Antibody Fv design against a FeoA-like domain

Target, the ferrous iron transporter FeoA-like domain-containing protein from Bacillota: MVELSKLKAGEKGKIVSVFLPEETAFRLRILGFSQGREITLLKRSFFSRTFLVATEDGRVGLRRKTAEKILLSAENGSVSGAE

Starting Fv: VH: QVQLQESGPGLVKPSETLSLTCTVSGGSISSSIDEWGWIRQPPGKGLEWIGSIFLGDFVDYNPSLKSRVTISVDTSKNQFSLKMNSMTAADTAVYYCAREEGRSAGGIYYFRHTEKFYWGQGTLVTVSS VL: QSALTQPPSVSGAPGQRVAISCTGSSAKPGSRRYVHWYQQLPRTAPKLLIYGNTNRASGVPDRFSGSQSGTSASLVITGLQPEDEADYFCQSRDRRTGDTVFGTGTKVTVL

Structure prediction before any mutation:
Amino acid sequence: MVELSKLKAGEKGKIVSVFLPEETAFRLRILGFSQGREITLLKRSFFSRTFLVATEDGRVGLRRKTAEKILLSAENGSVSGAE
Amino acid sequence: QVQLQESGPGLVKPSETLSLTCTVSGGSISSSIDEWGWIRQPPGKGLEWIGSIFLGDFVDYNPSLKSRVTISVDTSKNQFSLKMNSMTAADTAVYYCAREEGRSAGGIYYFRHTEKFYWGQGTLVTVSS
Amino acid sequence: QSALTQPPSVSGAPGQRVAISCTGSSAKPGSRRYVHWYQQLPRTAPKLLIYGNTNRASGVPDRFSGSQSGTSASLVITGLQPEDEADYFCQSRDRRTGDTVFGTGTKVTVL
Repeated sequence: MVELSKLKAGEKGKIVSVFLPEETAFRLRILGFSQGREITLLKRSFFSRTFLVATEDGRVGLRRKTAEKILLSAENGSVSGAE
Repeated sequence: QVQLQESGPGLVKPSETLSLTCTVSGGSISSSIDEWGWIRQPPGKGLEWIGSIFLGDFVDYNPSLKSRVTISVDTSKNQFSLKMNSMTAADTAVYYCAREEGRSAGGIYYFRHTEKFYWGQGTLVTVSS
Repeated sequence: QSALTQPPSVSGAPGQRVAISCTGSSAKPGSRRYVHWYQQLPRTAPKLLIYGNTNRASGVPDRFSGSQSGTSASLVITGLQPEDEADYFCQSRDRRTGDTVFGTGTKVTVL
């Protein structure tokens, strides 16, 4: 398991859990951060203060403290978005 | 209310660089979570997204144009700009700057379900010898 | 993501109904695709008609409606008026990159 904030640009992961207040967690689920859904880290800002993430529904920016609370399973090769 | 105005040359010679500026009024680029973009439309054809800058320092480009496009911001003038190298006749188009209003909650920045999408008037750029 | 495909043209007589499709990638369970629609009158900038699949922008008559099902979104114009003759574009975001993607455009002709 890995925090979203620890991914490298271009890496993917499936959502395992979100450790954030319920209002924030609910908003993330609507934006494509439901358990089992795949996300891709597109870019990090300077000093990794903001993380740009692609979901099936679009792009979402996350502050570092938010990204640190999103846990992923990194399943290389078997869950690639290329398929 | 936020307003956008394109400025730049209407005529560019083949192989030269197009430089356009979008001046923003009624809001600030530097304090904004919005997406600021460039879109073009060749005469009689559809709309093509060129690229966008957002959240202060993220820039994305249309992959088909990326090799020759640069988008930048001048926060002191409240402007963002487009440079496009190696212009050809195929680049003749109306160029629009645009703004999509963003949302922020709980350390999340996103764009959904908004009618606050602002277009400039557009400026025709002709590429001719 | 693939470009959003629209028919090149549709036509109808005044008072009739026309529909414009906007087709992209297949939807997956639990995902949503948000499609916006723009009207472009000759020699003008595009104007927002429908946002978020179904919501009419301010000042848009209720004869314009939008819907989304599966891989496709649709703009419907009922009671077609001469002033509805224009180009219509859908717009969404690429599912993998989040980049802005426009539809190929549809010319509506009022006969």

The site combined a helical patch (Glu23, Thr24, Arg27, Leu28, Leu31) with strands bearing Leu52 and the basic residues Lys43, Arg59 and Arg63. In the starting design, CDR-H3 lay against the helix and paired with the backbone of Gly61 and Arg63. CDR-H2 covered Lys43 and Leu52, and CDR-L3 reached Arg59.

Antibody residues are marked VH or VL, and unmarked residues are the target's. Numbering is sequential along each chain. All structures and binding outcomes were predictions, with no experimental measurements behind them. Each mutant was made from, and compared with, the best design so far, called the baseline.

1. The binder with VH glutamate 35 to glutamine and VL glycine 98 to leucine was a weaker predicted hit than the baseline. Both original residues had held Arg59, the glutamate by a salt bridge and the glycine by a backbone hydrogen bond. Neither replacement kept a lasting contact. A looser hold on Arg59 was the likely cost, though the two effects could not be separated.

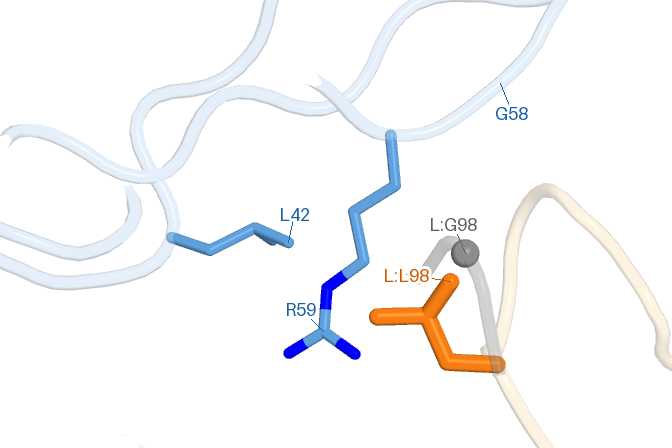
VL glycine 98 to leucine near target Gly58 and Arg59, with the old residue gray, the new one orange and the target's residues blue. In every panel, a dashed line is a polar contact in that particular model; the text counts only contacts that most of the models share.

2. For the mutant with VH glycine 106 to aspartate, VH phenylalanine 111 to leucine and VL arginine 96 to leucine, computed affinity held steady. VH Asp106 kept the backbone hydrogen bond to Thr66, packed against and hydrogen-bonded to Thr24, and formed a salt bridge with Arg27. Neither leucine engaged the target. Losses elsewhere, including the bridge from VH Asp60 to Lys43, may have offset the gains. The starting design remained the baseline.

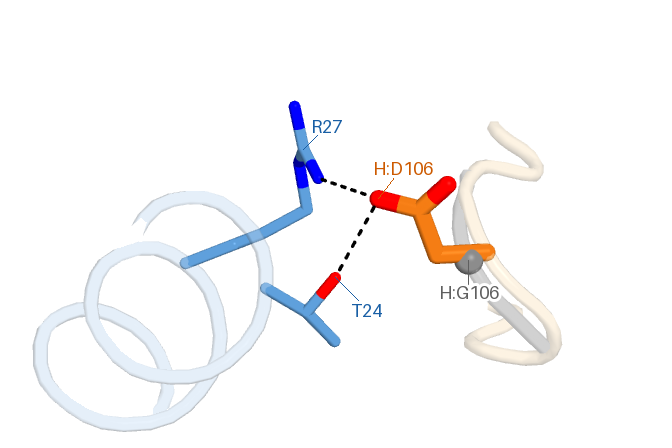
VH glycine 106 to aspartate, with target Thr24 and Arg27.

3. Predicted binding with VH phenylalanine 58 to tyrosine and VH tyrosine 109 to glutamine worsened sharply. VH Phe58 had rested against Lys43, Arg44, Ser45, Thr50 and Leu52, whereas the tyrosine reached only Lys43. VH Gln109 kept just the backbone pairing with Gly61, losing the old ring's packing and the hydrogen bond to Arg63. The pose shifted, and new CDR-H3 contacts with Arg59 and Val60 did not compensate. Added polarity at one or both packing positions was a plausible cause.

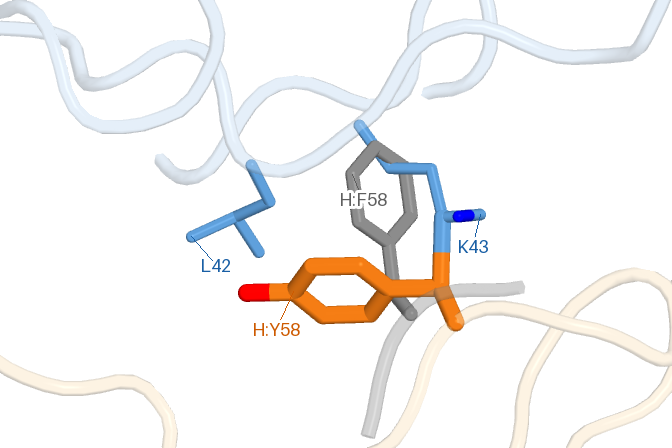
VH phenylalanine 58 to tyrosine beside target Leu42 and Lys43, with the old binder laid onto the new pose.

4. The computed verdict on VL arginine 96 to lysine and VL glycine 98 to tyrosine was steady binding. The tyrosine traded a backbone hydrogen bond to Arg59 for packing against Ala54, Gly58 and Arg59 and a hydrogen bond to the Thr55 backbone. The lysine gave up only glancing contacts. The extra packing brought no evident benefit, and neither replacement was kept.

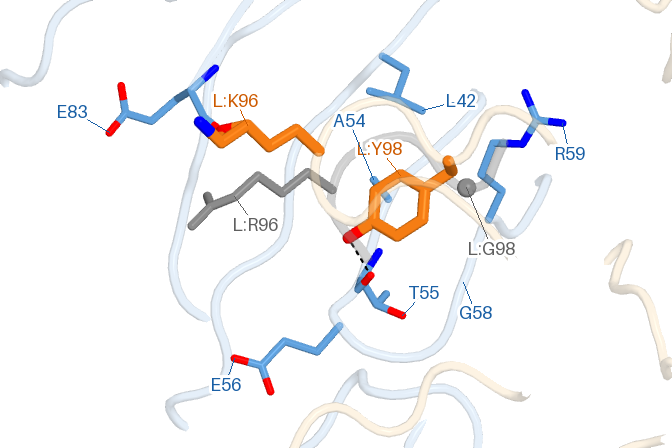
VL glycine 98 to tyrosine and VL arginine 96 to lysine, with target Ala54, Thr55, Gly58 and Arg59.

5. The binder with VH glycine 106 to aspartate and VH tyrosine 109 to isoleucine was a stronger predicted hit and became the baseline. VH Asp106 again engaged Thr24 and Arg27. VH Ile109 lost the hydrogen bond to Arg63 but, unlike the earlier glutamine, kept packing against Gly61 and Arg63 along with the backbone pairing. The pose moved, bringing VH Phe111 onto Leu52, Val60 and Gly61, while VH Glu35 lost its bridge to Arg59. The aspartate had already appeared in a neutral mutant, so the gain plausibly involved the isoleucine or the combination.

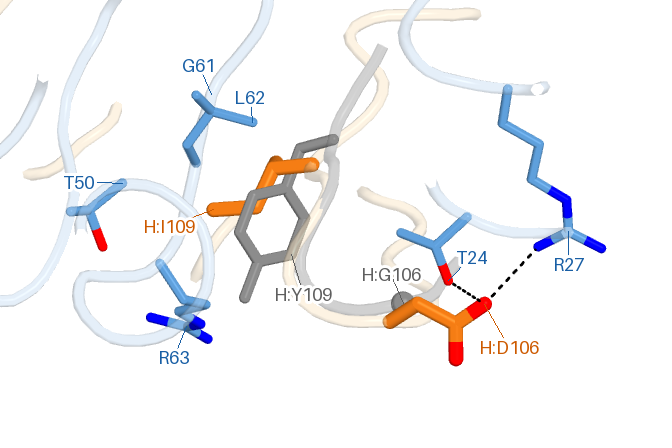
VH tyrosine 109 to isoleucine and VH glycine 106 to aspartate, with target Thr24, Arg27, Gly61 and Arg63.

6. For the mutant with VH phenylalanine 58 to alanine and VH glycine 107 to isoleucine, modelled affinity declined steeply. VH Phe58 had covered Lys43 and Leu52, and VH Gly107 had paired with the Arg63 backbone. No reliable pose emerged, so the new contacts were unknown. Removing the ring could have left a gap, and a branched side chain could have crowded the glycine's close approach.

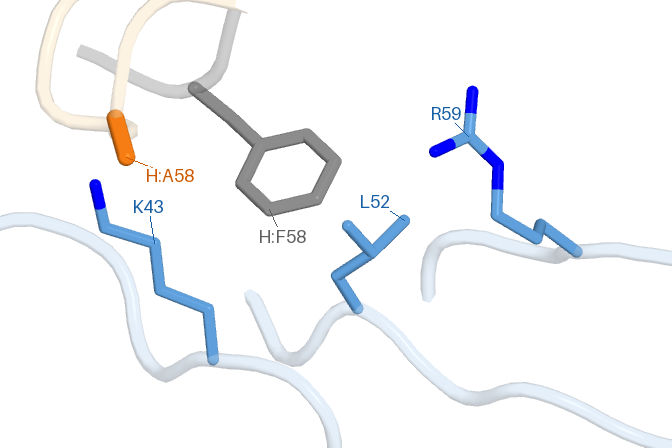
VH phenylalanine 58 to alanine, laid onto the earlier design's pose, with target Lys43, Leu52 and Arg59.

7. Computed binding with VH glycine 107 to aspartate, VH phenylalanine 111 to isoleucine and VL arginine 96 to aspartate worsened greatly. VH Asp107 lost the backbone pairing with Arg63 despite its complementary charge, and neighbouring VH Asp106 lost its Thr24 packing and Thr66 hydrogen bond. VH Ile111 retained Arg59 and Val60 but left Leu52 and Gly61, while VL Asp96 only grazed Arg59. The pattern suggested a loop disturbed by the loss of glycine, without isolating that cause.

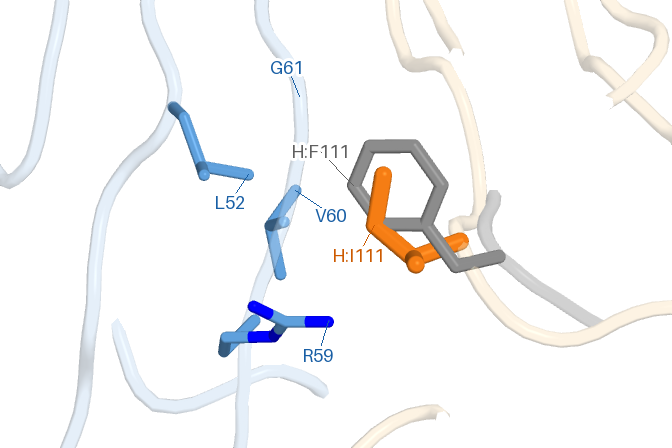
VH phenylalanine 111 to isoleucine, with target Leu52, Arg59, Val60 and Gly61.

8. The predicted verdict on VH alanine 105 to phenylalanine and VH phenylalanine 111 to leucine was improved binding, and both were carried forward. Where alanine had only brushed Arg27, VH Phe105 lay across Glu23, Thr24 and Arg27. VH Ile108 gained packing against Thr24 and VH Tyr110 a hydrogen bond to Arg27, although VH Asp106 lost its salt bridge. VH Leu111 kept only Arg59 and Val60, so fuller coverage of the helix seemed the likelier source of the gain.

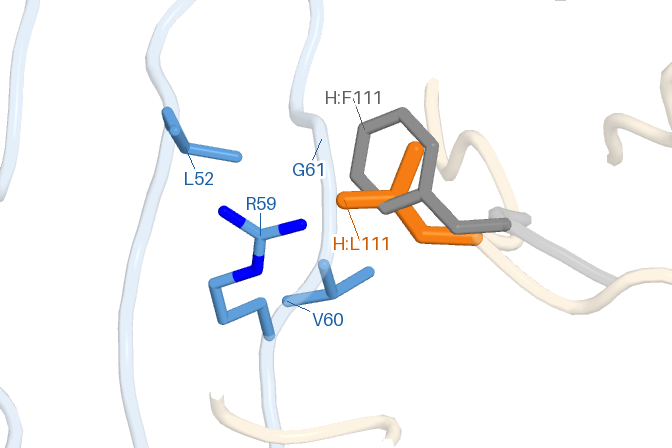
VH phenylalanine 111 to leucine, with target Leu52, Arg59, Val60 and Gly61.

9. The binder with VH aspartate 60 to proline and VH phenylalanine 105 to tryptophan was a far weaker predicted hit than the baseline. Tryptophan reached the same helical residues as phenylalanine, but proline gave up the salt bridge to Arg59. In the shifted pose, VH Phe58 left Arg44 and Ser45, and VH Asp106 released Thr66. A renewed bridge from VH Glu35 to Arg59 did not make up the difference. Proline's lack of charge and constrained backbone were the main suspects, though tryptophan's bulk may have contributed.

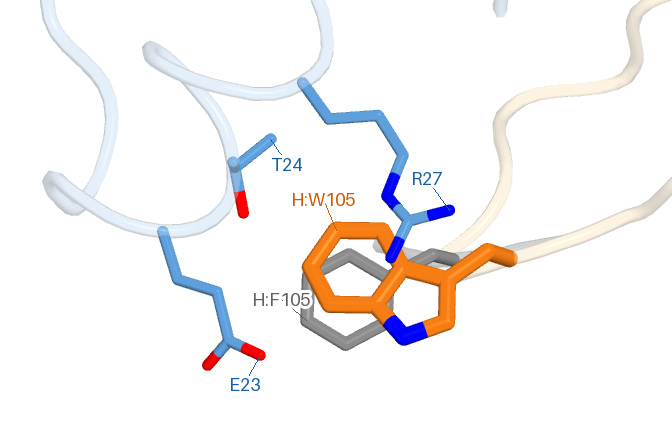
VH phenylalanine 105 to tryptophan, with target Glu23, Thr24 and Arg27.

10. For the mutant with VH isoleucine 108 to glycine and VH isoleucine 109 to threonine, expected affinity fell sharply. Glycine removed the side chain that had packed against Thr24 and Leu28. Threonine lay against Leu62 instead of Gly61 and Arg63, and no longer paired with Gly61. As the pose moved, the Arg63 backbone bond passed from VH Gly107 to VH Gly108. The hydrophobic pair had probably held the loop in register.

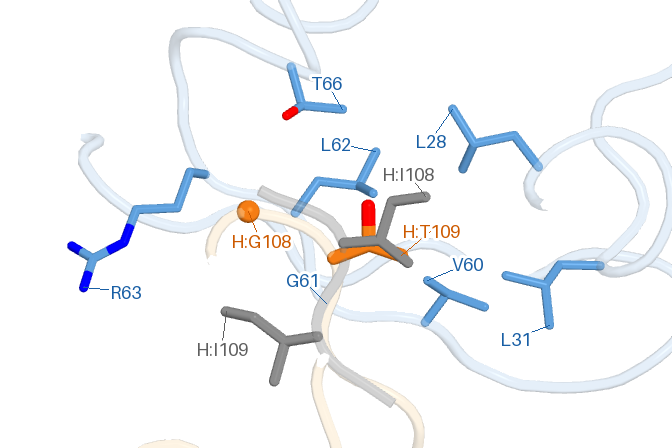
VH isoleucine 108 to glycine and VH isoleucine 109 to threonine, with target Leu28, Gly61, Leu62 and Arg63.

11. Modelled binding with VH leucine 55 to arginine and VH glycine 107 to serine became much worse. The leucine had packed against Thr50 and the glycine had paired with Arg63, but the mutant could not be placed with confidence. Another positive charge near a basic surface may have been unfavorable, and even serine may have been too much at VH position 107.

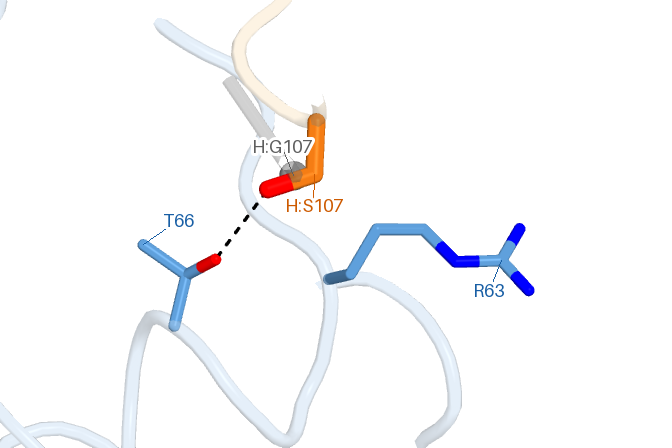
VH glycine 107 to serine, with target Arg63 and Thr66.

12. The computed verdict on VH leucine 55 to phenylalanine, VH phenylalanine 105 to valine and VL arginine 95 to lysine was greatly worsened binding. VH Val105 reached Arg27 but not Glu23 or Thr24, consistent with the helix favoring a broad ring. VH Phe55 still met Thr50, while VL Lys95 exchanged backbone pairing with Arg59 for a hydrogen bond to the Glu56 backbone. VH Phe58 and VH Ile108 also lost some packing, so the damage may have had several sources.

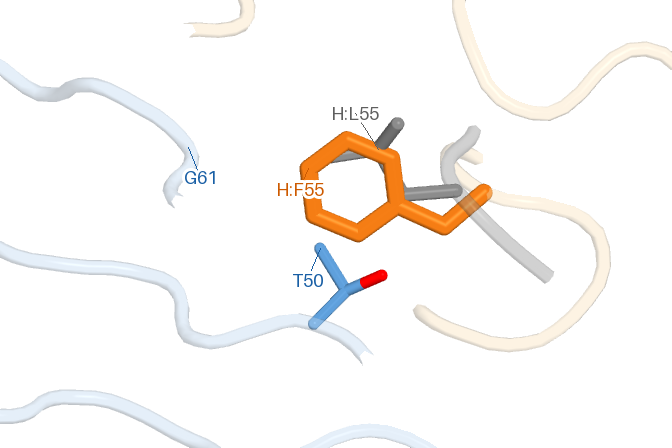
VH leucine 55 to phenylalanine, with target Thr50 and Gly61.

13. The binder with VH phenylalanine 117 to aspartate, VL arginine 95 to phenylalanine and VL threonine 100 to glutamine was a stronger predicted hit and became the baseline. VL Phe95 preserved the backbone pairing with Arg59, and the other two positions had no persistent target contact before or after. The contacts therefore did not explain the gain. Lower net positive charge against a basic site was one possibility.

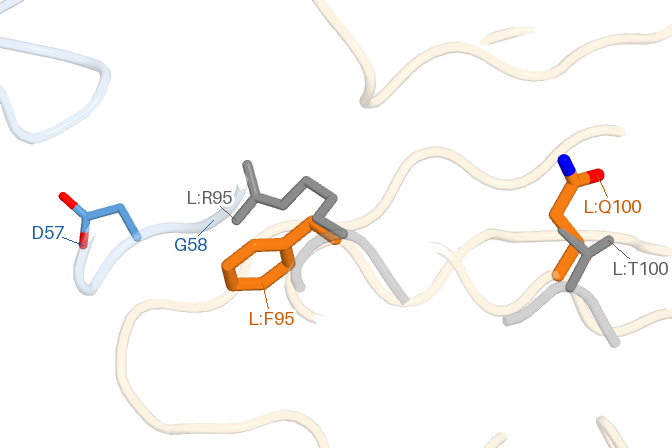
VL arginine 95 to phenylalanine and VL threonine 100 to glutamine, with target Asp57 and Gly58.

14. For the mutant with VH valine 59 to isoleucine and VH isoleucine 109 to valine, predicted affinity declined. VH position 59 made no sustained contact in either form. VH Val109 kept its pairing and packing with Gly61 but, one carbon smaller, no longer packed against Arg63. That lost reach was the simplest explanation, although an indirect effect of VH Ile59 remained possible.

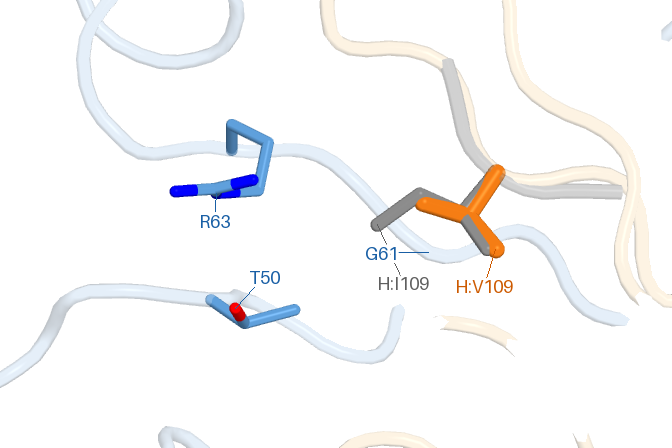
VH isoleucine 109 to valine, with target Thr50, Gly61 and Arg63.

15. Computed binding with VH phenylalanine 58 to tryptophan, VH isoleucine 109 to leucine and VL glycine 98 to alanine worsened severely. The larger ring kept Lys43 and Leu52 and gained Leu42, but lost Arg44 and Ser45. VH Leu109 preserved the isoleucine's contacts, and VL Ala98 lost only a faint touch on Arg59. A poorer fit of the tryptophan seemed the most likely cause.

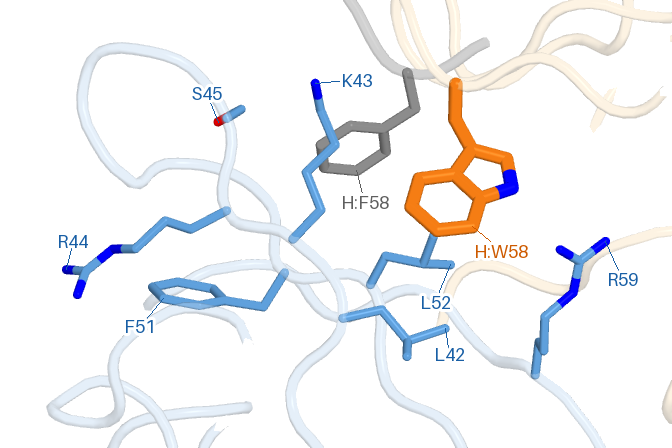
VH phenylalanine 58 to tryptophan, with target Leu42, Lys43, Arg44, Ser45 and Leu52.

The best design was mutant 13, which also carried the replacements from mutants 5 and 8. It differed from the start at VH Phe105, VH Asp106, VH Ile109, VH Leu111, VH Asp117, VL Phe95 and VL Gln100. It was predicted to bind far better than the starting Fv, through a confidently modelled interface.

Final Fv: VH: QVQLQESGPGLVKPSETLSLTCTVSGGSISSSIDEWGWIRQPPGKGLEWIGSIFLGDFVDYNPSLKSRVTISVDTSKNQFSLKMNSMTAADTAVYYCAREEGRSFDGIIYLRHTEKDYWGQGTLVTVSS VL: QSALTQPPSVSGAPGQRVAISCTGSSAKPGSRRYVHWYQQLPRTAPKLLIYGNTNRASGVPDRFSGSQSGTSASLVITGLQPEDEADYFCQSRDFRTGDQVFGTGTKVTVL

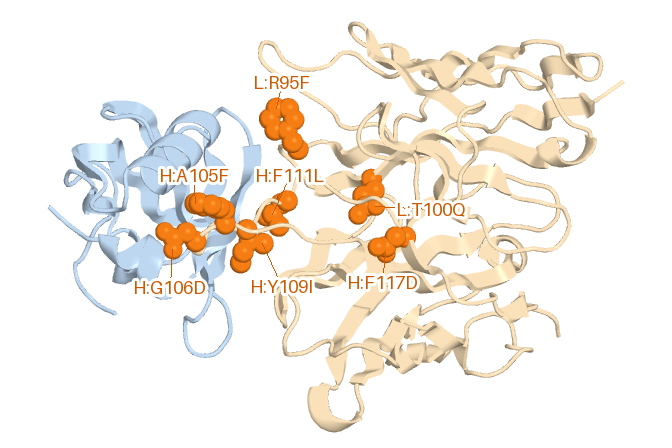
The final complex, with the target pale blue, the binder pale orange and side chains that differ from the start as orange spheres.

The predictions favored a CDR-H3 that paired with the target's strand while covering the adjacent helix. On the strand, that meant VH Gly107 bonded to the Arg63 backbone, and a nonpolar side chain long enough to reach Arg63 at VH position 109, with isoleucine in the best design. VH Leu111 sufficed against Arg59 and Val60. On the helix, they favored the ring of VH Phe105 and the aliphatic VH Ile108, with hydrogen bonds from VH Asp106 to Thr24 and from VH Tyr110 to Arg27. Beyond that loop, they favored VH Phe58 across Lys43, Arg44, Ser45 and Leu52, with Arg59 held by the acidic VH Asp60 and the backbone of VL Phe95.

They disfavored mutants that put a side chain on VH Gly107, altered the VH Phe58 ring, placed proline at VH position 60, or shrank the hydrophobic residues at VH positions 105, 108 and 109. Every mutant combined replacements, so these preferences for individual positions remained inferences.